The starting design is a 79-residue minibinder that lays one strand and two helices against a recombinase zinc beta ribbon domain-containing protein from Micromonospora.

The target sequence, which may be a single domain of that protein: MNEDDTGLWLLTDLARCTTCEQYLQPYAAAPCRRFYVCFCHEGLYDAQHLEALVVGFAAAYDRRTATTRPLITYQRWQESTRADLRQHLIRLVEQALVHGPESVELRWTHSGTSVLANQG

The starting binder: KVYEFAGEKYDDDGEGLFWLEYDEDKNTYKAHWKGYQKLLMDVARNDDDDEKYDKLMKDFPKILFEAIEEFEEYLDENN

Predicted complex (target, then binder):
């Protein structure tokens, strides 16, 4: 009932522009038109698109590395509150590095890899 | 070693092609998209075309998750 659906931004403090090395900032032109912006180059990234990319890769990483059931799946994307999804995301993703208008690269948290030997 | 997989499931009149990369040494994923960002920006700048924006974004997360699952299967078969 609370603020679970009130425009919580999944990638706050996670998505970072590699050109200027600053975090992307939320910008809402309308409730259904949300963007992450980088002011150094007028970079404007559709939030639903970028959020889906980051969550999708986090789900793949979680599936590959989890010793229990994955916490991020397409079903949870549709059924979870955004606050719950955000909490799962920040446990797995340290940064989502945005390389100009063309690509995003994910880096994982230490805690997300500390049990598995994928980092040695 | 870097593995690449081209995703073409969002390329109707949207012209959104993307491809996925997985860097085994870094255990990182990277996504690229050709022309899709420009399309989104053009739609976003047109204040009177909310229906086109809604259409473009209605099924994108599902299409993307399906493409990522196909990519993971490819990685499992070729890794």
């Amino acid at each position: 009932m609370n603020e679970d659906d009130t425009g919580l931004w999944l990638l706050t403090d996670l998505a970072r522009c590699t050109t200027c090395e600053q975090y992307l900032q939320p910008y809402a032109a309308a409730p259904c038109r949300r963007f992450y912006v980088c002011f150094c180059h007028e970079g404007l990234y559709d939030a639903q698109h970028l959020e889906a990319l980051v969550v999708g890769f986090a789900a793949a990483y979680d599936r590959r590395t989890a010793t229990t059931r994955p916490l991020i799946t397409y079903q949870r994307w549709q059924e979870s509150t955004r606050a719950d999804l955000r909490q799962h995301l920040i446990r797995l993703v340290e940064q989502a590095l945005v390389h100009g208008p063309e690509s995003v690269e994910l880096r994982w948290t230490h805690s997300g890899t500390s049990v598995l030997a994928n980092q040695g | 070693k870097v593995y690449e997989f081209a995703g073409e499931k969002y390329d109707d009149d949207g012209e959104g092609l993307f491809w996925l990369e997985y860097d085994e040494d870094k255990n990182t994923y990277k996504a690229h998209w050709k022309g899709y960002q420009k399309l989104l920006m053009d739609v976003a700048r047109n204040d009177d075309d909310d229906e086109k924006y809604d259409k473009l974004m209605k099924d994108f997360p599902k299409i993307l998750f399906e493409a990522i699952e196909e990519f993971e299967e490819y990685l499992d078969e070729n890794n």

None of these binders has been made or assayed, so structures and outcomes alike are predictions.

The binder's third strand and following loop pair with the target's edge: Y29, A31 and W33 make backbone hydrogen bonds to target L106, V104 and E102. Its second helix lines up F60, L64, F65 and I68 along the target helix carrying H49, A52, L53, G56 and F57, while binder E72 forms a salt bridge with target R64. The first helix sits near target L44, Y45 and H49. Each design below modifies the incumbent, meaning the best design so far.

F60Y/E72P is inferior to the start by the score. Binder F60 originally rests against target H49 and A52, and E72 pairs with target R64. The new design cannot be placed reliably. Proline removes the charge and probably distorts the helix, while tyrosine adds a hydroxyl that may be awkward to bury.

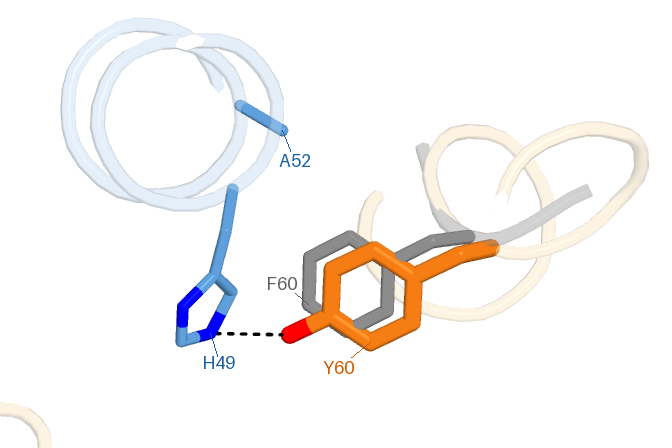
F60Y beside target H49 and A52, with the old side chain gray, the new one orange and target residues blue. Only one of the repeated predictions is pictured each time, with dashes for its possible hydrogen bonds; only those that persist from model to model count as bonds in the text.

Y53F/I68K is predicted to destabilize the complex greatly, and its pose is uncertain. Binder Y53 gives up the hydroxyl suited to its hydrogen bond with target D46. I suspect the lysine more, since I68 covers target G56 and F57, a nonpolar patch with nothing to offset a charge.

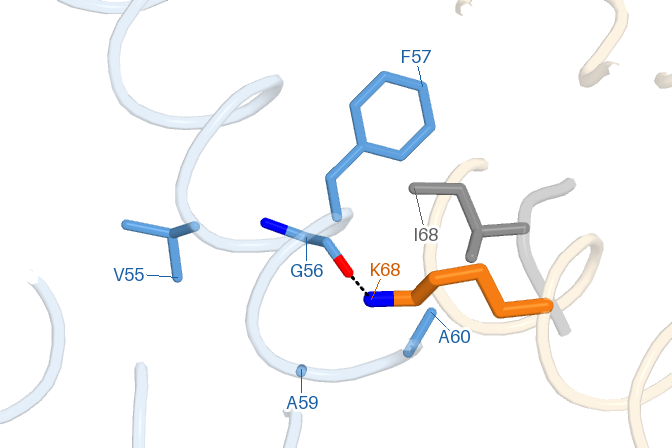
I68K with target G56, F57 and A60.

With Y29W/W33A, the score is essentially level, so the start stays. Binder W29 keeps target F57 but loses the tyrosine's contacts with A60, Y61 and W108. A33 sheds the tryptophan's packing around target L53 and V104. Both backbone hydrogen bonds survive, and binder F65 picks up target A59, T73 and W77, which may compensate.

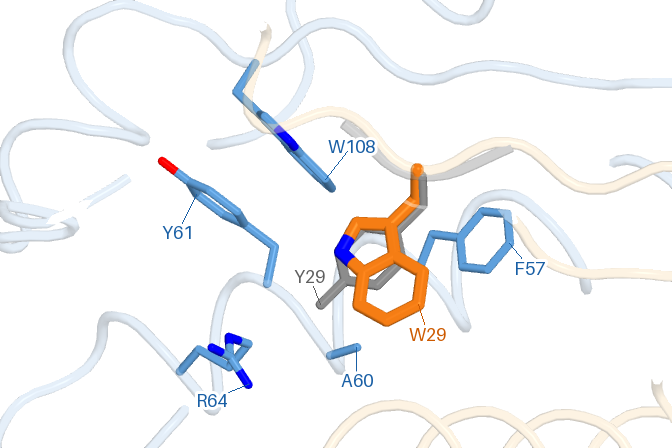
Y29W among target F57, A60, Y61, R64 and W108.

E24D/Y29W/K30T/L64F is predicted to stabilize the complex, and all four changes carry forward. Here binder W29 reaches target F57, A60, R64 and W108, and F64 meets target H49 and L53 where leucine met A52 and L53. T30 keeps target E105 but releases S103, while binder position 24 makes no lasting contact either way. The larger aromatics plausibly fill the interface better, though no change is isolated.

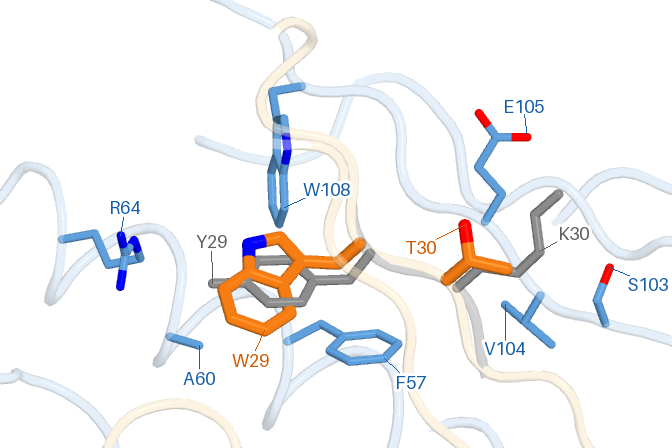
Y29W and K30T with target F57, A60, R64, E105 and W108.

Against this new incumbent, Y53L/M57F/K62R/L75H is far inferior by the score. The replaced residues all sit on the second helix: Y53 against target R33, M57 against D46 and H49, K62 against Y74, and L75 against R64. No dependable pose emerges. One guess is that a rigid ring fits poorly where flexible methionine lay.

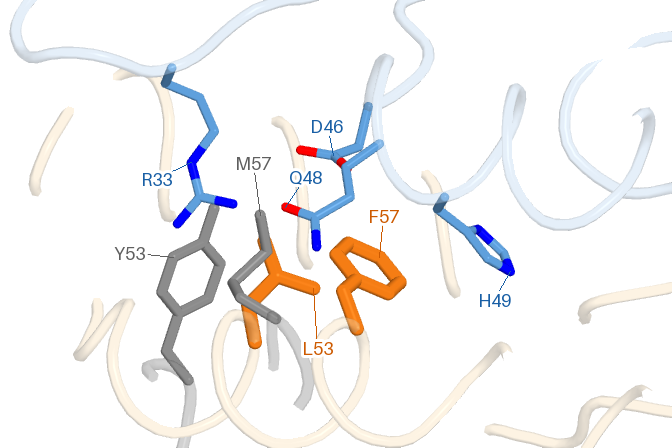
M57F and Y53L near target R33, D46, Q48 and H49.

R45L/D47S is predicted to destabilize the complex severely. Neither original first-helix residue holds the target consistently. Now L45 meets target F35 and S47 grazes target R33, but binder W29 loses target R64, W108 and its backbone bond to L106. My reading is that the binder shifts toward the helix contacts at the expense of more valuable strand pairing.

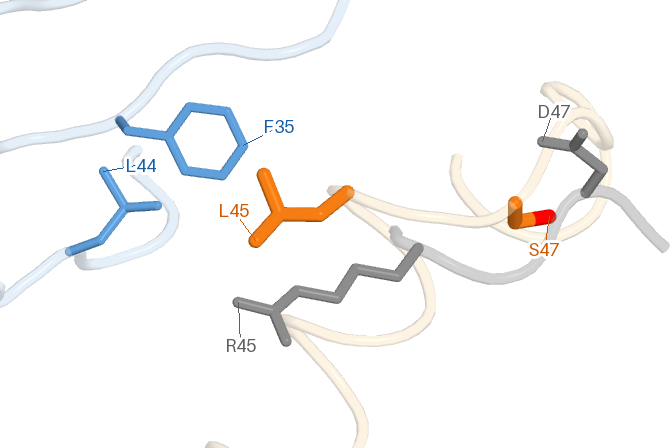
R45L and D47S near target F35 and L44, with the old binder overlaid on the new pose.

By the score, Y3H/R45L is inferior. Binder position 3 stays off the interface, while L45 and M41 gain target F35 and L44. Meanwhile binder Y36 and M57 lose their hydrogen bonds to target H49, and W29 again leaves target R64. In both R45L designs, then, extra packing on this patch comes with losses elsewhere.

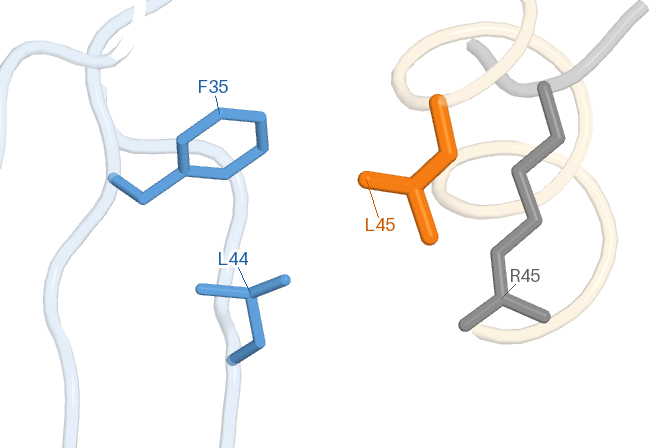
R45L beside target F35 and L44, with the old binder superimposed on the new pose.

Y36F/Y53F/K62R/I68F comes out far inferior by the score, with no trustworthy placement. Phenylalanine cannot reproduce the hydrogen bond from binder Y36 to target H49, and a ring at 68 may crowd target G56 and F57. The binder's contacts with target R33 and Y74, from positions 53 and 62, could also suffer.

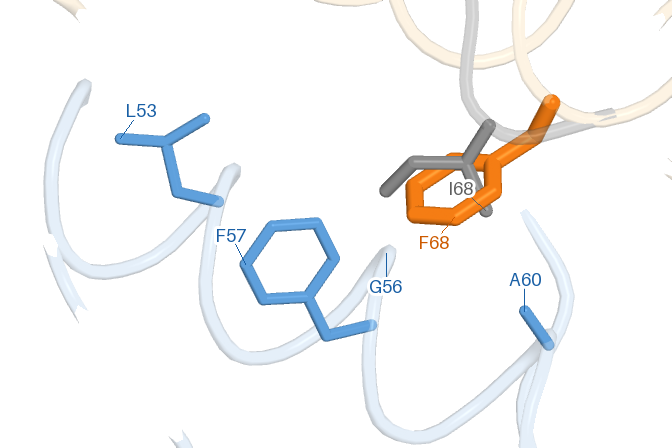
I68F facing target L53, G56, F57 and A60.

N27Q/W29L/A31L/I68Q is predicted to destabilize the complex sharply. In the incumbent, W29, A31 and I68 all touch target F57, and N27 lies by target Y61 and W108. The new geometry is unresolved, but shrinking one neighbor of F57, enlarging another and making a third polar probably spoils the fit around that ring.

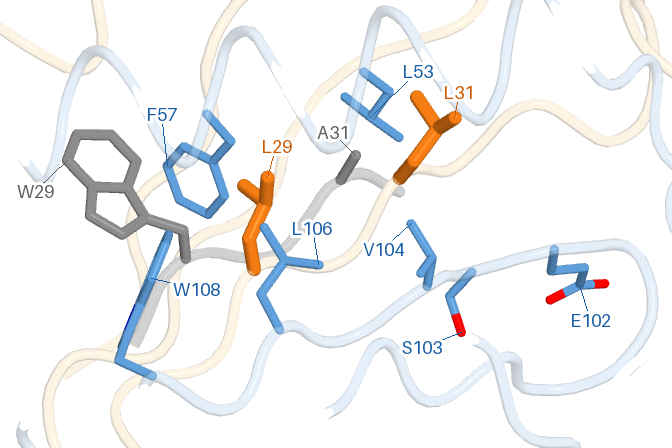
W29L and A31L with target L53, F57, V104, L106 and W108.

The score puts L20M/Y22F/K62L/E72K far below the incumbent. M20 and L62 retain target F57 and Y74, respectively, while F22 loses a glancing contact with target R64. Binder E72 had a salt bridge to target R63, whereas K72 puts a positive charge beside R64, so repulsion is a likely contributor. Binder N27 also loses its backbone hydrogen bond to target W108.

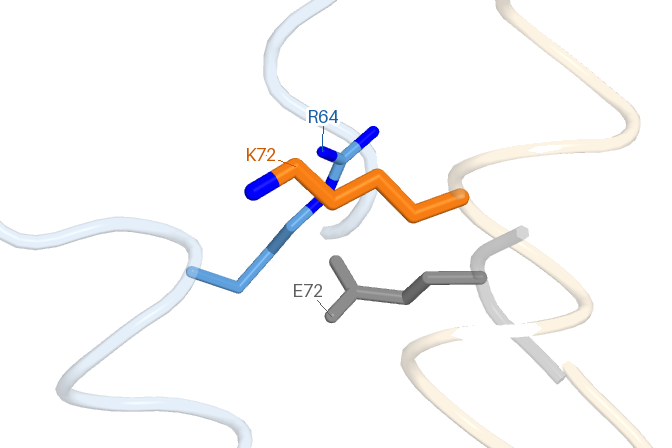
E72K next to target R64, with the old binder overlaid on the new pose.

For H32E/W33A, the prediction is a much less stable complex, without a clear binding mode. Binder H32 had rested on target S103, and W33 had spanned target Y45, L50, L53 and the E102 to V104 edge. Since W33A was tolerated alongside Y29W in the starting design, its cost may depend on context, or the new glutamate may be repelled by target E102.

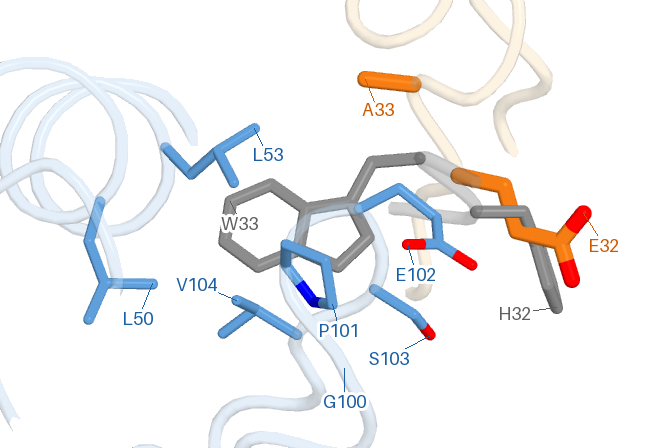
W33A and H32E with target L50, L53, E102, S103 and V104.

L20W/F64K is also far inferior by the score and yields no credible pose. Binder F64 had covered target H49 and L53, so lysine would presumably bury a charge in the middle of the interface. Tryptophan may also be too bulky where binder L20 meets target F57.

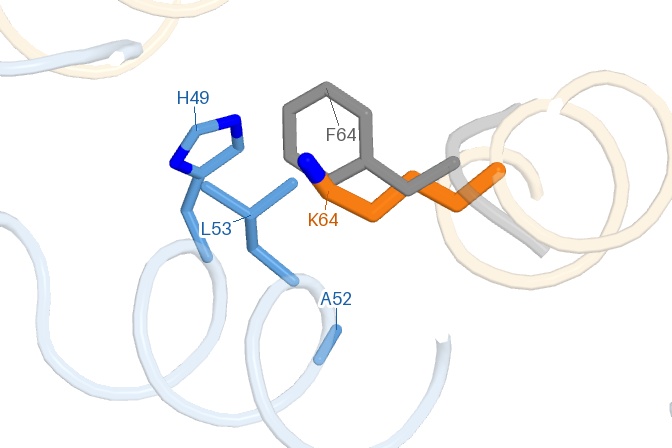
F64K opposite target H49, A52 and L53.

N27W/W33F/Y53D/F65I is predicted to destabilize the complex heavily. It shrinks binder W33, at the target's strand edge, and F65, which spreads from target A52 and G56 to Y74 and W77. Lost packing is a reasonable guess, but the placement is too uncertain to clear the changes facing target Y61 and R33.

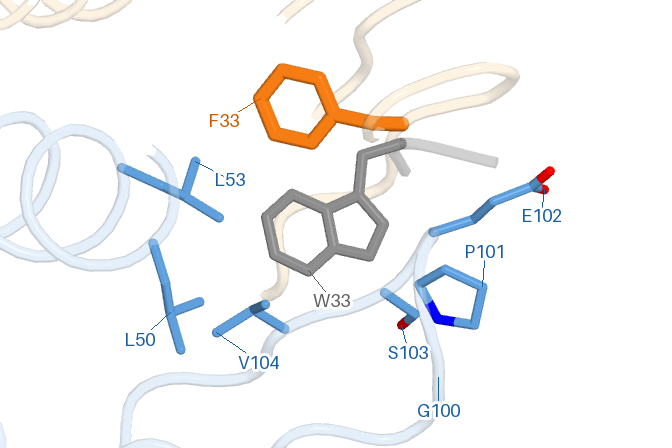
W33F among target L50, L53, E102, S103 and V104.

Q37M/Y53I is superior by the score and becomes the incumbent. Binder Q37 only skimmed target L44, Y45 and P101, whereas M37 lies against E102. I53 gives up the tyrosine's contact with target R33. Farther away, binder Y3 gains target L116, and Y22 touches V115 and hydrogen bonds to its backbone. Engaging this C-terminal tail may supply the benefit, though the local contacts don't explain how either change brings that about.

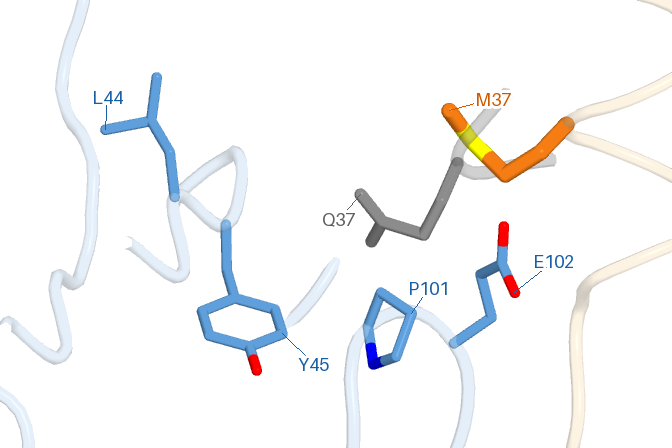
Q37M with target L44, Y45, P101 and E102.

On that background, A31I/W33A/M57V/F64L is predicted to destabilize the complex greatly, leaving the pose undetermined. Binder W33 and F64 both bear on target L53, and M57 on target D46 and H49. Trimming all three probably hollows out the interface, while isoleucine adds bulk where alanine already reaches target F57.

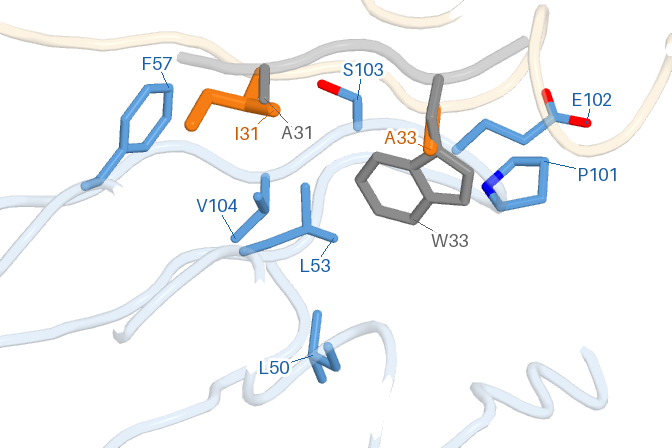
W33A and A31I near target L53, F57 and V104, with the variant overlaid on the earlier design's pose.

A31I/K34M proves far inferior by the score. I31 keeps target F57 and the backbone bond to V104, and adds packing against L53 and V104. M34 still touches target E102 but lacks lysine's complementary charge. Binder Y3 and Y22 lose their contacts with target L116 and V115, respectively. The larger residue at 31 may shift the binder enough to cost more than it gains locally.

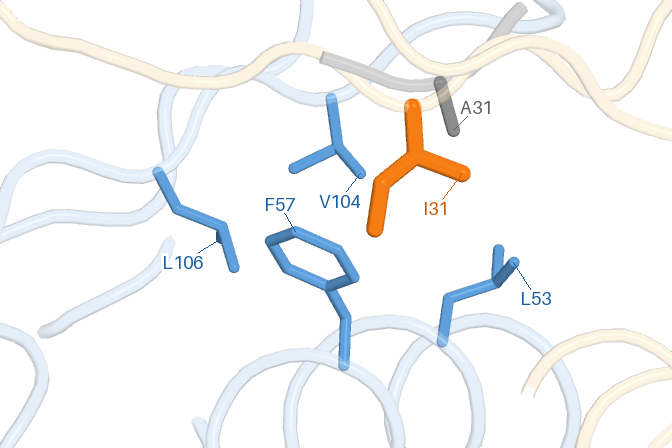
A31I amid target L53, F57, V104 and L106.

With D24S/F64L/F65W/L75H, strong destabilization is predicted, and no reliable arrangement is found. In the incumbent, D24 hydrogen bonds to target S114 and, like L75, touches L116. F64 and F65 together cover target A52, L53, G56, F57, Y74 and W77. Resizing both rings while altering the tail contacts may disturb both regions.

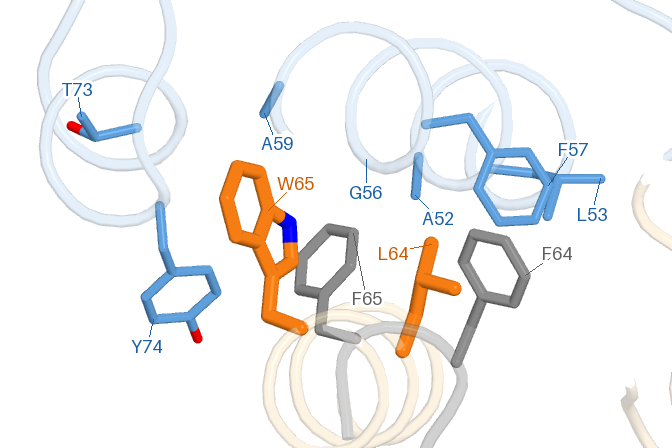
F65W and F64L against target A52, L53, G56, F57 and Y74.

Y22A/A31I/H32E/W33A is inferior by a wide margin in the score. A22 lets go of target V115 and L116, E32 loses histidine's hydrogen bond to target S103, and A33 retains only target E102. Binder I31 again adds packing and N27 pairs with the backbone of target W108, but these gains apparently cannot cover the losses.

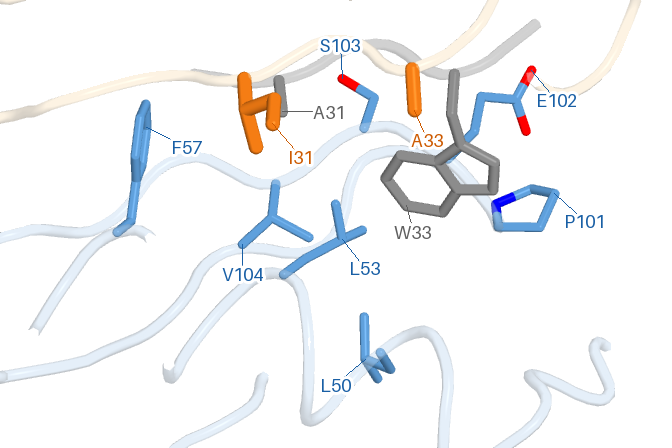
A31I and W33A with target L53, F57, E102 and V104.

Y22T/H32Q is predicted to destabilize the complex. T22 no longer reaches target V115 and L116, and Q32 touches target E102 and S103 without histidine's hydrogen bond. Binder Y3 also leaves target L116, and D24 loses its bond to S114. This suggests that the long tyrosine helps hold the tail, although the change at 32 may share the cost.

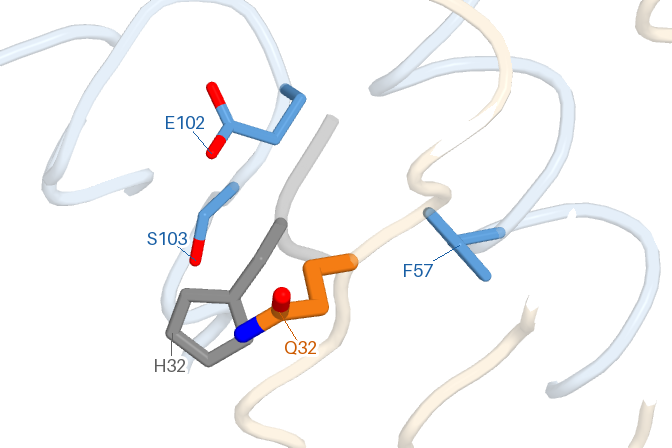
H32Q with target F57, E102 and S103.

The best design overall is therefore E24D/Y29W/K30T/Q37M/Y53I/L64F, far superior to the start by the score and with a confidently modelled interface.

Its sequence: KVYEFAGEKYDDDGEGLFWLEYDDDKNTWTAHWKGYMKLLMDVARNDDDDEKIDKLMKDFPKIFFEAIEEFEEYLDENN

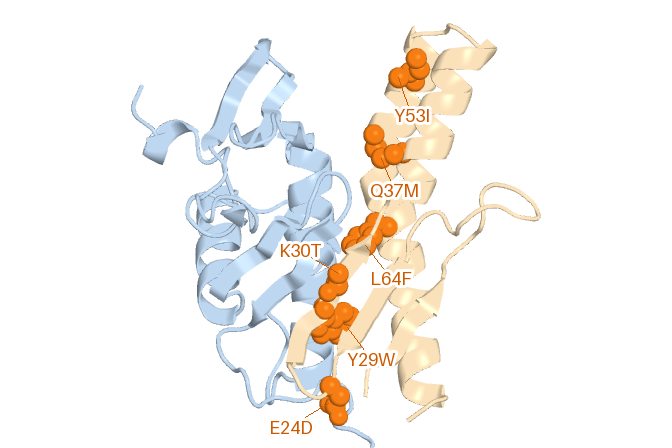
The whole final complex, with the target pale blue, the binder pale orange and side chains that differ from the start as orange spheres.

For this target, the predictions favor a paired strand beside a hydrophobic helix face. Binder positions 29, 31 and 33 supply backbone bonds to target L106, V104 and E102. The favored side chains are a large aromatic at 29, reaching target F57 and W108, a small alanine at 31, histidine at 32 to bond with target S103, and tryptophan at 33, although one design tolerates its loss. On the helix, phenylalanines at 60, 64 and 65, with M57 and I68, cover the target from H49 to F57 and out to Y74 and W77.

Around that core, the predictions favor an acidic residue at binder 72 facing target R63 and R64, and Y22 and D24 hydrogen bonding to the target's tail, with binder Y3 and L75 against L116. Binder M37 and I53 are supported only as a pair.

The changes to avoid, bearing in mind that each was tried alongside others, are charged or polar residues at binder 64 and 68, proline or lysine at 72, extra bulk at 31, glutamate at 32 and short side chains at 22. Added hydrophobic contact, whether near target F35 or V104, is not favored when it comes with lost hydrogen bonds elsewhere in the interface.